Researcher: The target is an archaeal acetyltransferase, with this sequence: MRSDSRFKNKGHRTKGKIDIGCDVWVGADSTILGGVNVGHGAIIGADSVVTKDVEPYSIVAGNPAKHIKYRFSEKIRNQLLELKWWEWDEEKIERNKKFFSTDLREVDDVYSLIR

The starting nanobody, numbered sequentially rather than by an antibody scheme, is: QVQLVESGGGVVQAGGSLRLSCAASGSVDDDDIMAWYRQAPGNVRRLVAAIDLVISSINYEDSVRGRFTISRDNAENTVSLQMNSLKPEDTAIYYCNVQNLGFPSPSAGQSWGQGTQVTVSS

In silico complex, binder last:
């Protein structure tokens, strides 16, 4: 059902804390068990049951959810995690609009985009 | 961003069928999510169906499950919504959507069509 939702906030005051990173997509009718951490930029397919931590920028689906693929190459994922763009202030976001409007699946080095 | 053009809307009696089509100009990656949303008068835009080619995941809003079928034609770069057993409450403007998953932020990667009206008379 919901395929376009963006969670910006971690799990909030729920039994068995669920920690959800920024830029996470959660498919409709999915369940995330308590104690699970969902990494930044992850995608959870519809009708999934997430029983284990989900790595950043991983696409998982199924019951139980299994890793299908990563959104980006290992190099790009590591660079995104080092950059922590979700922590950038307004000024840094403004000067890096090109980074936000670039399809990172086709780049070789994210730092070449950063100002 | 891709440009999206919907077609196939119209007026139909309750119990009837319509097929919506959305043509995308530009590149849509297999990883990208294609979807249909709808907005009834006085309401917010809500997801109707979404299709993800990577895992062949298909999502439907509960009220349309079993009646609507989303499909994607890679050769034509189109996504379609077959709507059967239509009800008056399905009356809405239907919007095509593409979510590019290559952008760091999902909001930067969304493209929307202009919408096509579907009216179901009782």
């Amino acid at each position: 059902m919901r395929s376009d939702s963006r969670f910006k906030n971690k799990g909030h005051r729920t039994k068995g804390k669920i920690d959800i990173g920024c830029d996470v997509w959660v498919g409709a009718d999915s369940t995330i068990l308590g104690g699970v951490n969902v990494g930044h930029g992850a995608i959870i397919g519809a009708d999934s049951v997430v029983t284990k931590d989900v790595e950043p920028y991983s696409i998982v689906a199924g019951n139980p959810a299994k890793h299908i693929k990563y959104r980006f190459s290992e190099k790009i994922r590591n660079q995104l995690l080092e950059l922590k763009w979700w922590e950038w202030d307004e000024e840094k976001i403004e000067r890096n609009k090109k980074f936000f409007s670039t399809d990172l699946r086709e780049v070789d080095d994210v730092y070449s985009l950063i100002r | 961003q891709v440009q999206l053009v919907e077609s196939g809307g119209g007026v139909v009696q309750a119990g009837g069928s319509l097929r919506l089509s959305c043509a995308a100009s530009g590149s849509v990656d297999d990883d990208d999510i294609m979807a249909w949303y709808r907005q009834a008068p006085g309401n917010v835009r809500r997801l109707v169906a979404a299709i993800d080619l990577v895992i062949s995941s298909i999502n439907y809003e509960d009220s349309v499950r079993g009646r609507f079928t989303i499909s994607r034609d890679n050769a034509e770069n189109t996504v379609s919504l077959q709507m059967n057993s239509l009800k008056p409450e399905d009356t809405a403007i239907y919007y095509c959507n593409v979510q590019n998953l290559g952008f760091p932020s999902p909001s930067a990667g969304q493209s929307w069509g202009q919408g096509t009206q579907v009216t179901v008379s009782s």

Modeller: All structures and binding outcomes here are computed predictions, not measurements.

Researcher: What does P106L do in the binder's CDR3?

Modeller: It comes out ahead in the prediction and becomes the template. Proline rests against target D23. Leucine keeps that contact, reaches target W25 and forms a backbone hydrogen bond to D23 as the pose shifts. The benefit may come from a backbone NH, which proline lacks, and a hydrophobic side chain beside the tryptophan.

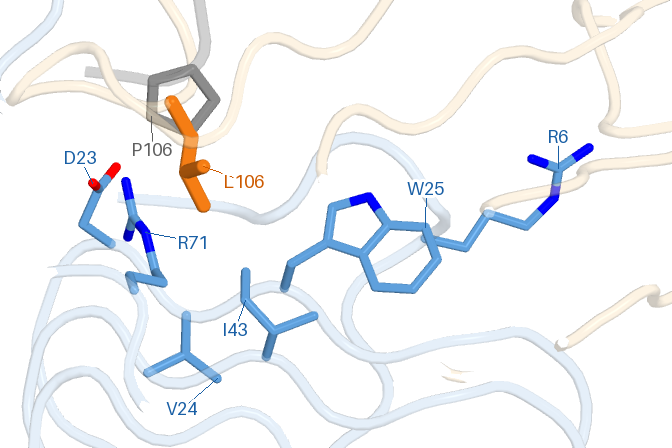
P106L near target D23 and W25, with the old side chain gray, the new one orange and target residues blue. These views use one predicted model apiece and draw its polar contacts as dashes; the description keeps to bonds found in a majority of the models.

Researcher: And G102L with P104S, in the same loop?

Modeller: Computed binding goes down. Leucine keeps glycine's backbone bond with target L104 and adds contact with target F72 and R105. Serine stays against target F99, F100 and L104, as proline does, and bonds to the backbones of target F99 and T102. The pose moves, and the added contacts don't explain the loss, though a polar serine may suit that hydrophobic patch poorly.

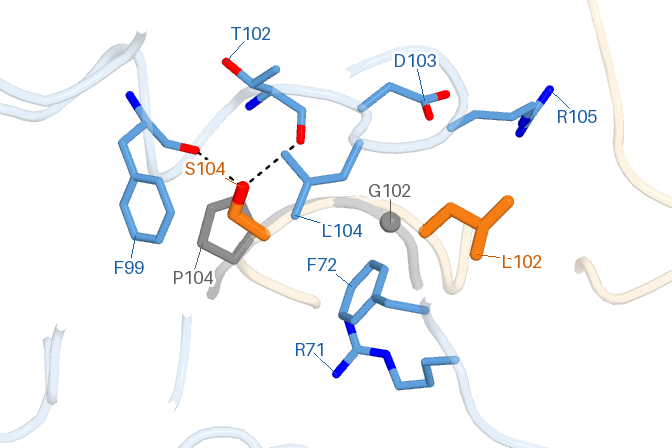
G102L and P104S with target F72, F99, T102, L104 and R105.

Researcher: What about L101Y together with P104L?

Modeller: That pair falls behind in the prediction. Leucine 101 lies against target I43, its backbone bonded to target R71. Tyrosine keeps both interactions, spreads to target I59 and R105, and hydrogen-bonds to target K69. At binder position 104, leucine trades target F99 and L104 for D23 and W85. Leaving part of proline's patch could be the cost, but neither edit is isolated.

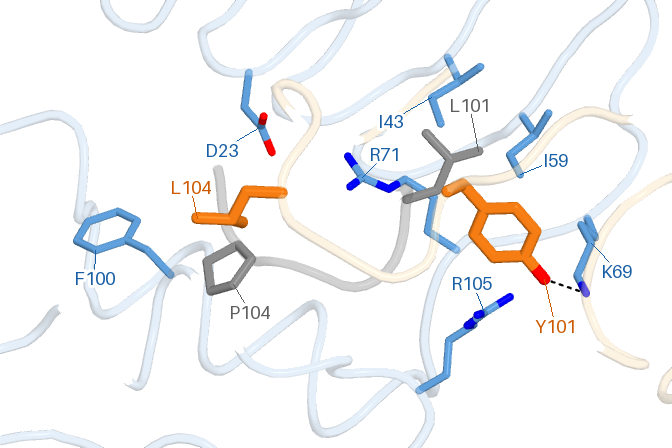
L101Y and P104L with target D23, I43, K69, R71 and F100.

Researcher: How does S105G fare by itself?

Modeller: Computed binding drops. The binder's serine sits against target W85, whereas glycine only grazes target D23, W85 and F100, and the pose shifts. Removing the side chain probably sacrifices a useful contact and may loosen CDR3.

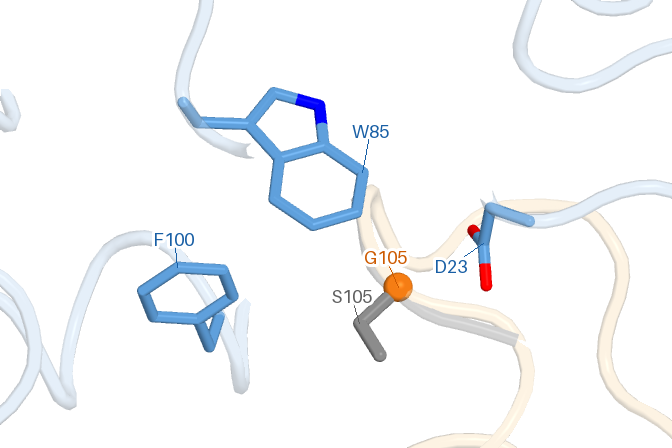
S105G beside target D23, W85 and F100.

Researcher: Suppose the step combines Q99N and L101A in CDR3.

Modeller: It lands far behind in the prediction. Glutamine 99 just brushes target W25, and asparagine makes no lasting contact. Alanine 101 retains the backbone bond to target R71 but loses leucine's contact with target I43, in an altered pose. That missing hydrophobic contact is a plausible cause, though Q99N may contribute.

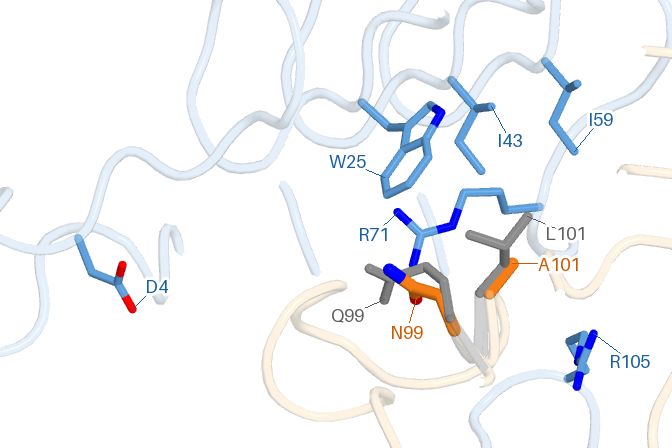
Q99N and L101A with target W25, I43 and R71.

Researcher: What happens with Q110D, later in CDR3?

Modeller: Computed binding is about level, so the template stays. Glutamine has no stable partner, while aspartate forms a salt bridge with target R2 in a shifted pose. An ion pair so near the target's N-terminus may be too exposed or mobile to add much.

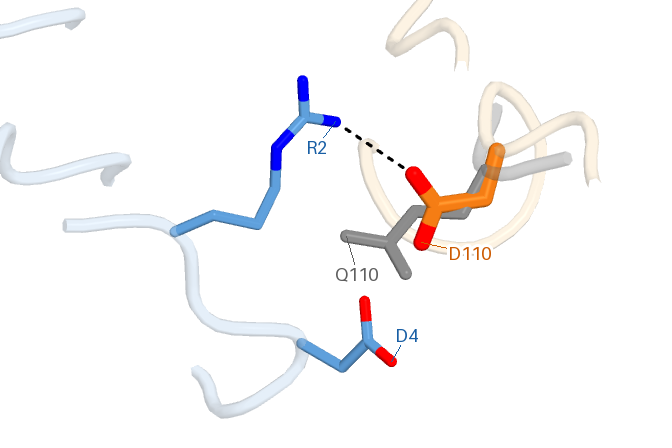
Q110D near target R2 and D4.

Researcher: And D52L in CDR2, paired with N100S in CDR3?

Modeller: Computed binding goes up, and both edits join P106L in the template. Aspartate 52 makes no regular contact, while leucine lightly touches target I43, G45 and I59. Serine 100 hydrogen-bonds to target R105, as asparagine does. The pose adjusts, with binder S57 bonding to target A46's backbone and binder N59 meeting target A28. Replacing an unpaired charge near a hydrophobic surface may help, but the credit belongs to the pair.

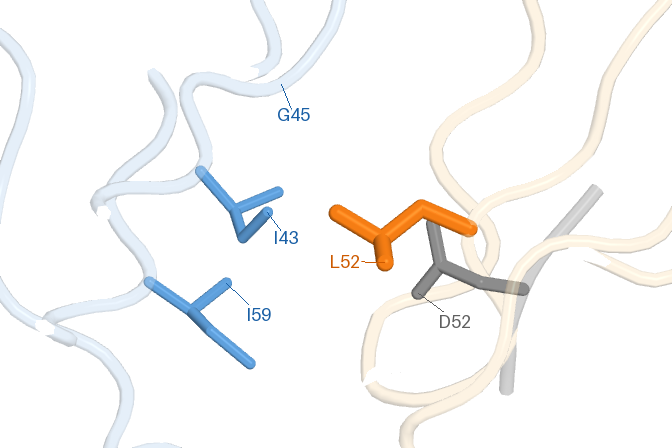
D52L beside target I43, G45 and I59.

Researcher: On that template, what do L52T and L106K do?

Modeller: They come out behind in the prediction. Threonine 52 loses leucine's light contacts. Lysine 106 keeps the backbone bond to target D23 and the contact with W25, and adds a bond to target V24's backbone. Either site may prefer leucine's hydrophobic character, even with that extra bond available.

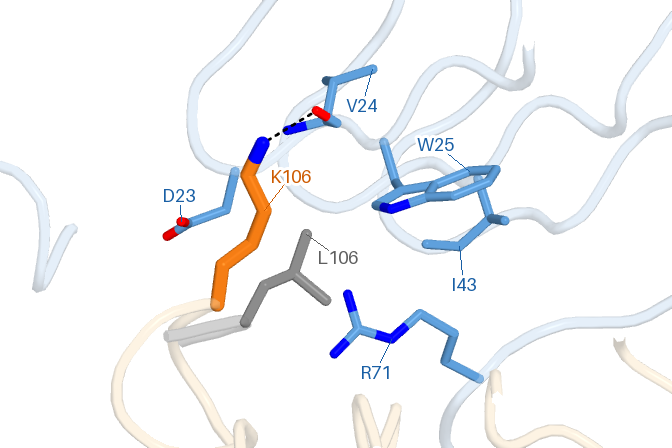
L106K with target D23, V24 and W25.

Researcher: Does V54S in CDR2 change anything?

Modeller: Computed binding hardly moves, and the edit isn't kept. Valine skims target I59 and K69, and serine skims only K69. The position seems to contribute little in this template.

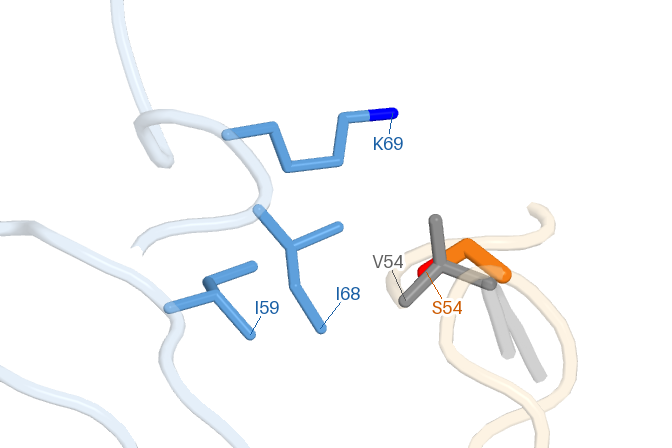
V54S near target I59, I68 and K69.

Researcher: What about V54D with G102N?

Modeller: The prediction puts them behind. Aspartate 54 turns a glancing contact into a salt bridge with target K69. Asparagine 102 keeps the backbone bond with target L104 and hydrogen-bonds to target R105. However, binder D29 no longer lies against that arginine, binder D32 loses its salt bridge to it, and binder S100 its hydrogen bond. The new interactions may not repay those losses.

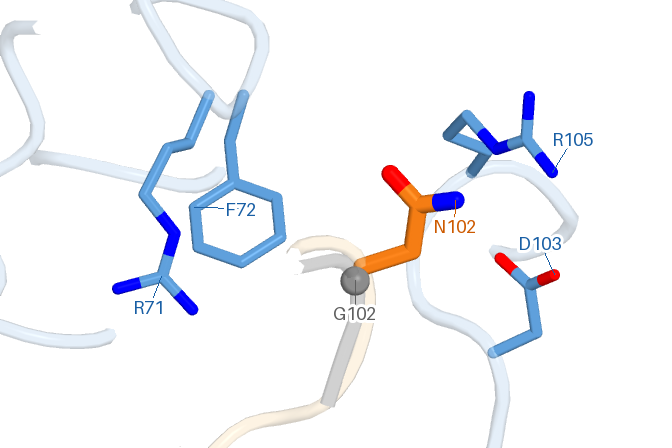
G102N with target F72, D103 and R105.

Researcher: And G102D alone?

Modeller: It draws level in the prediction, so glycine stays. Aspartate preserves the backbone bond and forms a salt bridge with target R105, but sits near the like charge of target D103. Binder D32 loses its own bridge to R105. This looks like an exchange of partners, and it shows that position 102 can accept a side chain.

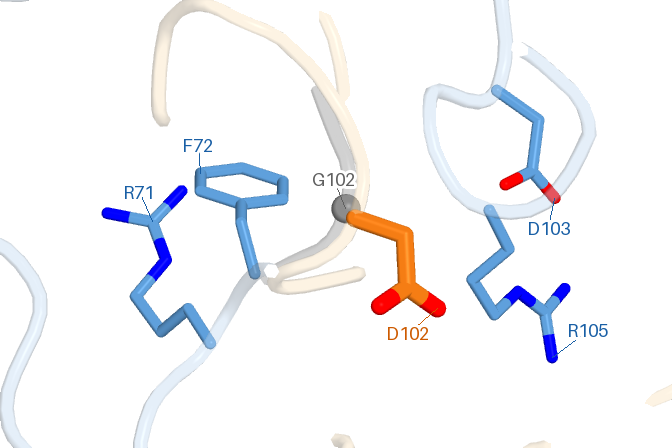
G102D with target F72, D103 and R105.

Researcher: How about D32S in CDR1 with S105F in CDR3?

Modeller: Computed binding is essentially unchanged, and neither is carried forward. Serine 32 gives up the salt bridge with target R105, while binder D31 gains one, so the CDR1 acids may cover for each other. Phenylalanine 105 keeps serine's contact with target W85 and extends to target M1, D23 and F100. Binder L106, though, leaves target W25. Gains and losses may cancel.

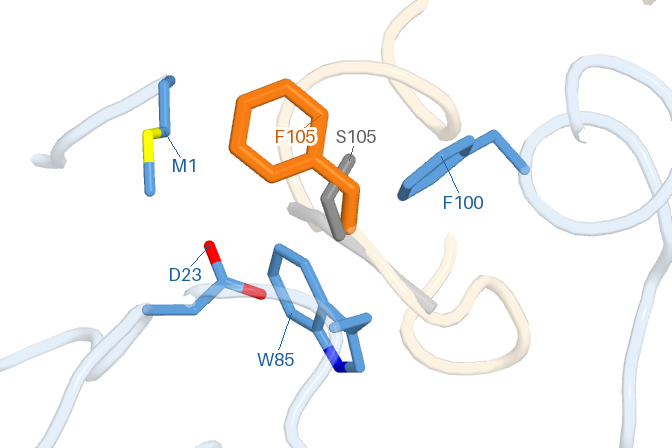
S105F with target M1, D23, W85 and F100.

Researcher: What does S57W do in CDR2?

Modeller: It lowers computed binding. Serine hydrogen-bonds to the backbone of target A46, while tryptophan lies against target G45 and A46 without that bond. Binder N59 also loses target A28, and the salt bridge from framework R65 to target D29 disappears. The bulky ring probably disturbs how this side of the nanobody sits.

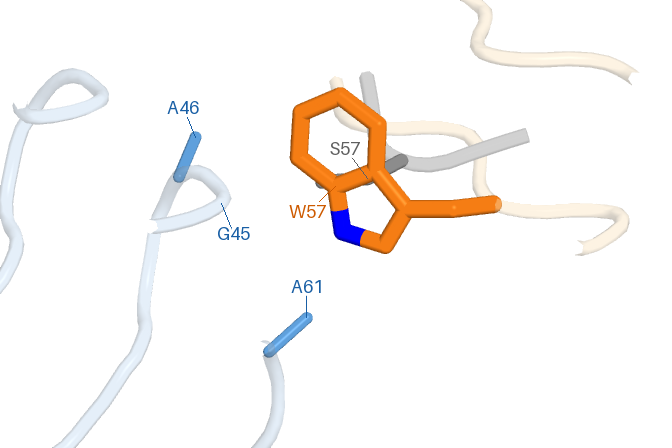
S57W beside target G45, A46 and A61.

Researcher: Consider I33V in CDR1 with L106R.

Modeller: This step comes out behind in the prediction. Isoleucine 33 touches target W25, and the shorter valine has no consistent contact. Arginine 106 still meets W25 and forms a salt bridge with target D23, but lacks leucine's backbone bond. As with lysine, a positive charge at 106 belongs to a losing pair, so the blame can't be assigned to it alone.

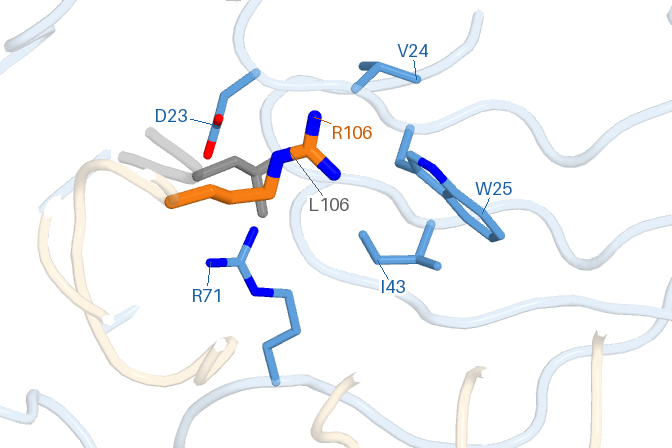
L106R with target D23, V24 and W25.

Researcher: And F103W with A108D, both in CDR3?

Modeller: Computed binding holds about steady, leaving the template as it is. Tryptophan keeps phenylalanine's backbone bond to target R71 and its contact with target S101, exchanging target T102 for D103. Position 108 only brushes target F100 with either residue. Binder S100 loses its bond to target R105, but the swaps appear tolerated together.

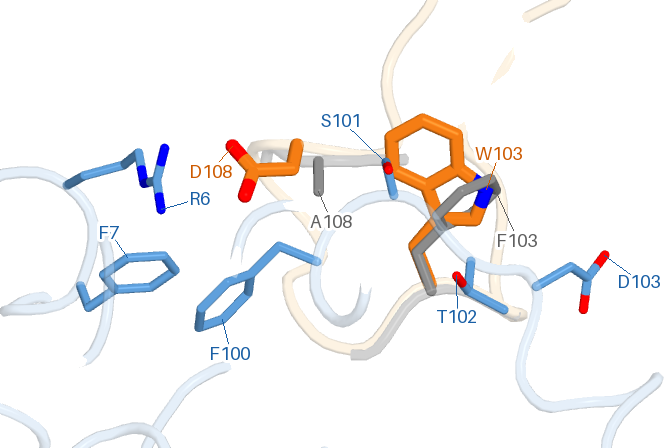
F103W and A108D with target F100, S101, T102 and D103.

Researcher: What about L101Q with P104Y?

Modeller: Computed binding falls steeply. In the template, binder L101 lies against target I43 and R71, and binder P104 against target F99, F100 and L104. The variant can't be placed reliably, so its contacts are unknown. A polar residue at one hydrophobic site and a bulky one at the other may together unseat CDR3.

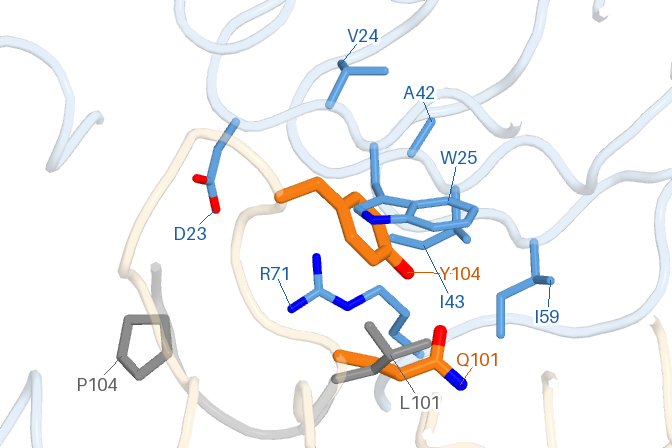
L101Q and P104Y laid onto the earlier design's pose, with target D23, W25, I43 and R71.

Researcher: Which design is best overall?

Modeller: The template carrying D52L, N100S and P106L. It comes out far ahead of the start in the prediction, with moderate confidence in its modelled interface.

Its sequence is: QVQLVESGGGVVQAGGSLRLSCAASGSVDDDDIMAWYRQAPGNVRRLVAAILLVISSINYEDSVRGRFTISRDNAENTVSLQMNSLKPEDTAIYYCNVQSLGFPSLSAGQSWGQGTQVTVSS

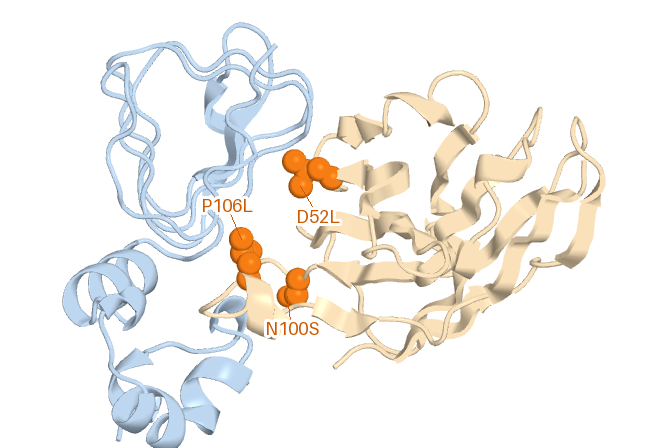
The final complex, with the target pale blue, the binder pale orange and the side chains that differ from the start as orange spheres.

Researcher: What does this target want from a binder?

Modeller: The predictions favor a CDR3 that combines backbone hydrogen bonds with well-fitted hydrophobic side chains. Binder positions 101 to 103 bond through their backbones to target R71 and L104, and position 106 to target D23. Leucine suits 101 against target I43, and proline suits 104 against target F99, F100 and L104. Every replacement at those two positions falls behind, though always alongside another edit. Position 105 appears to need a side chain against target W85, and leucine at 106 beside target W25 is the clearest single gain.

Around that loop, the predictions favor leucine at binder 52 together with serine at 100, and a small hydrogen-bonding residue at 57. The best design also keeps binder I33 against target W25, and CDR1 acids facing target K69 and R105. Binder positions 54, 103, 108 and 110 tolerate some change.

They argue against glycine at binder 105, tryptophan at 57 and, less directly, a positive charge at 106. Extra salt bridges bring no predicted gain in these steps, especially when they come at the expense of existing contacts with target R105.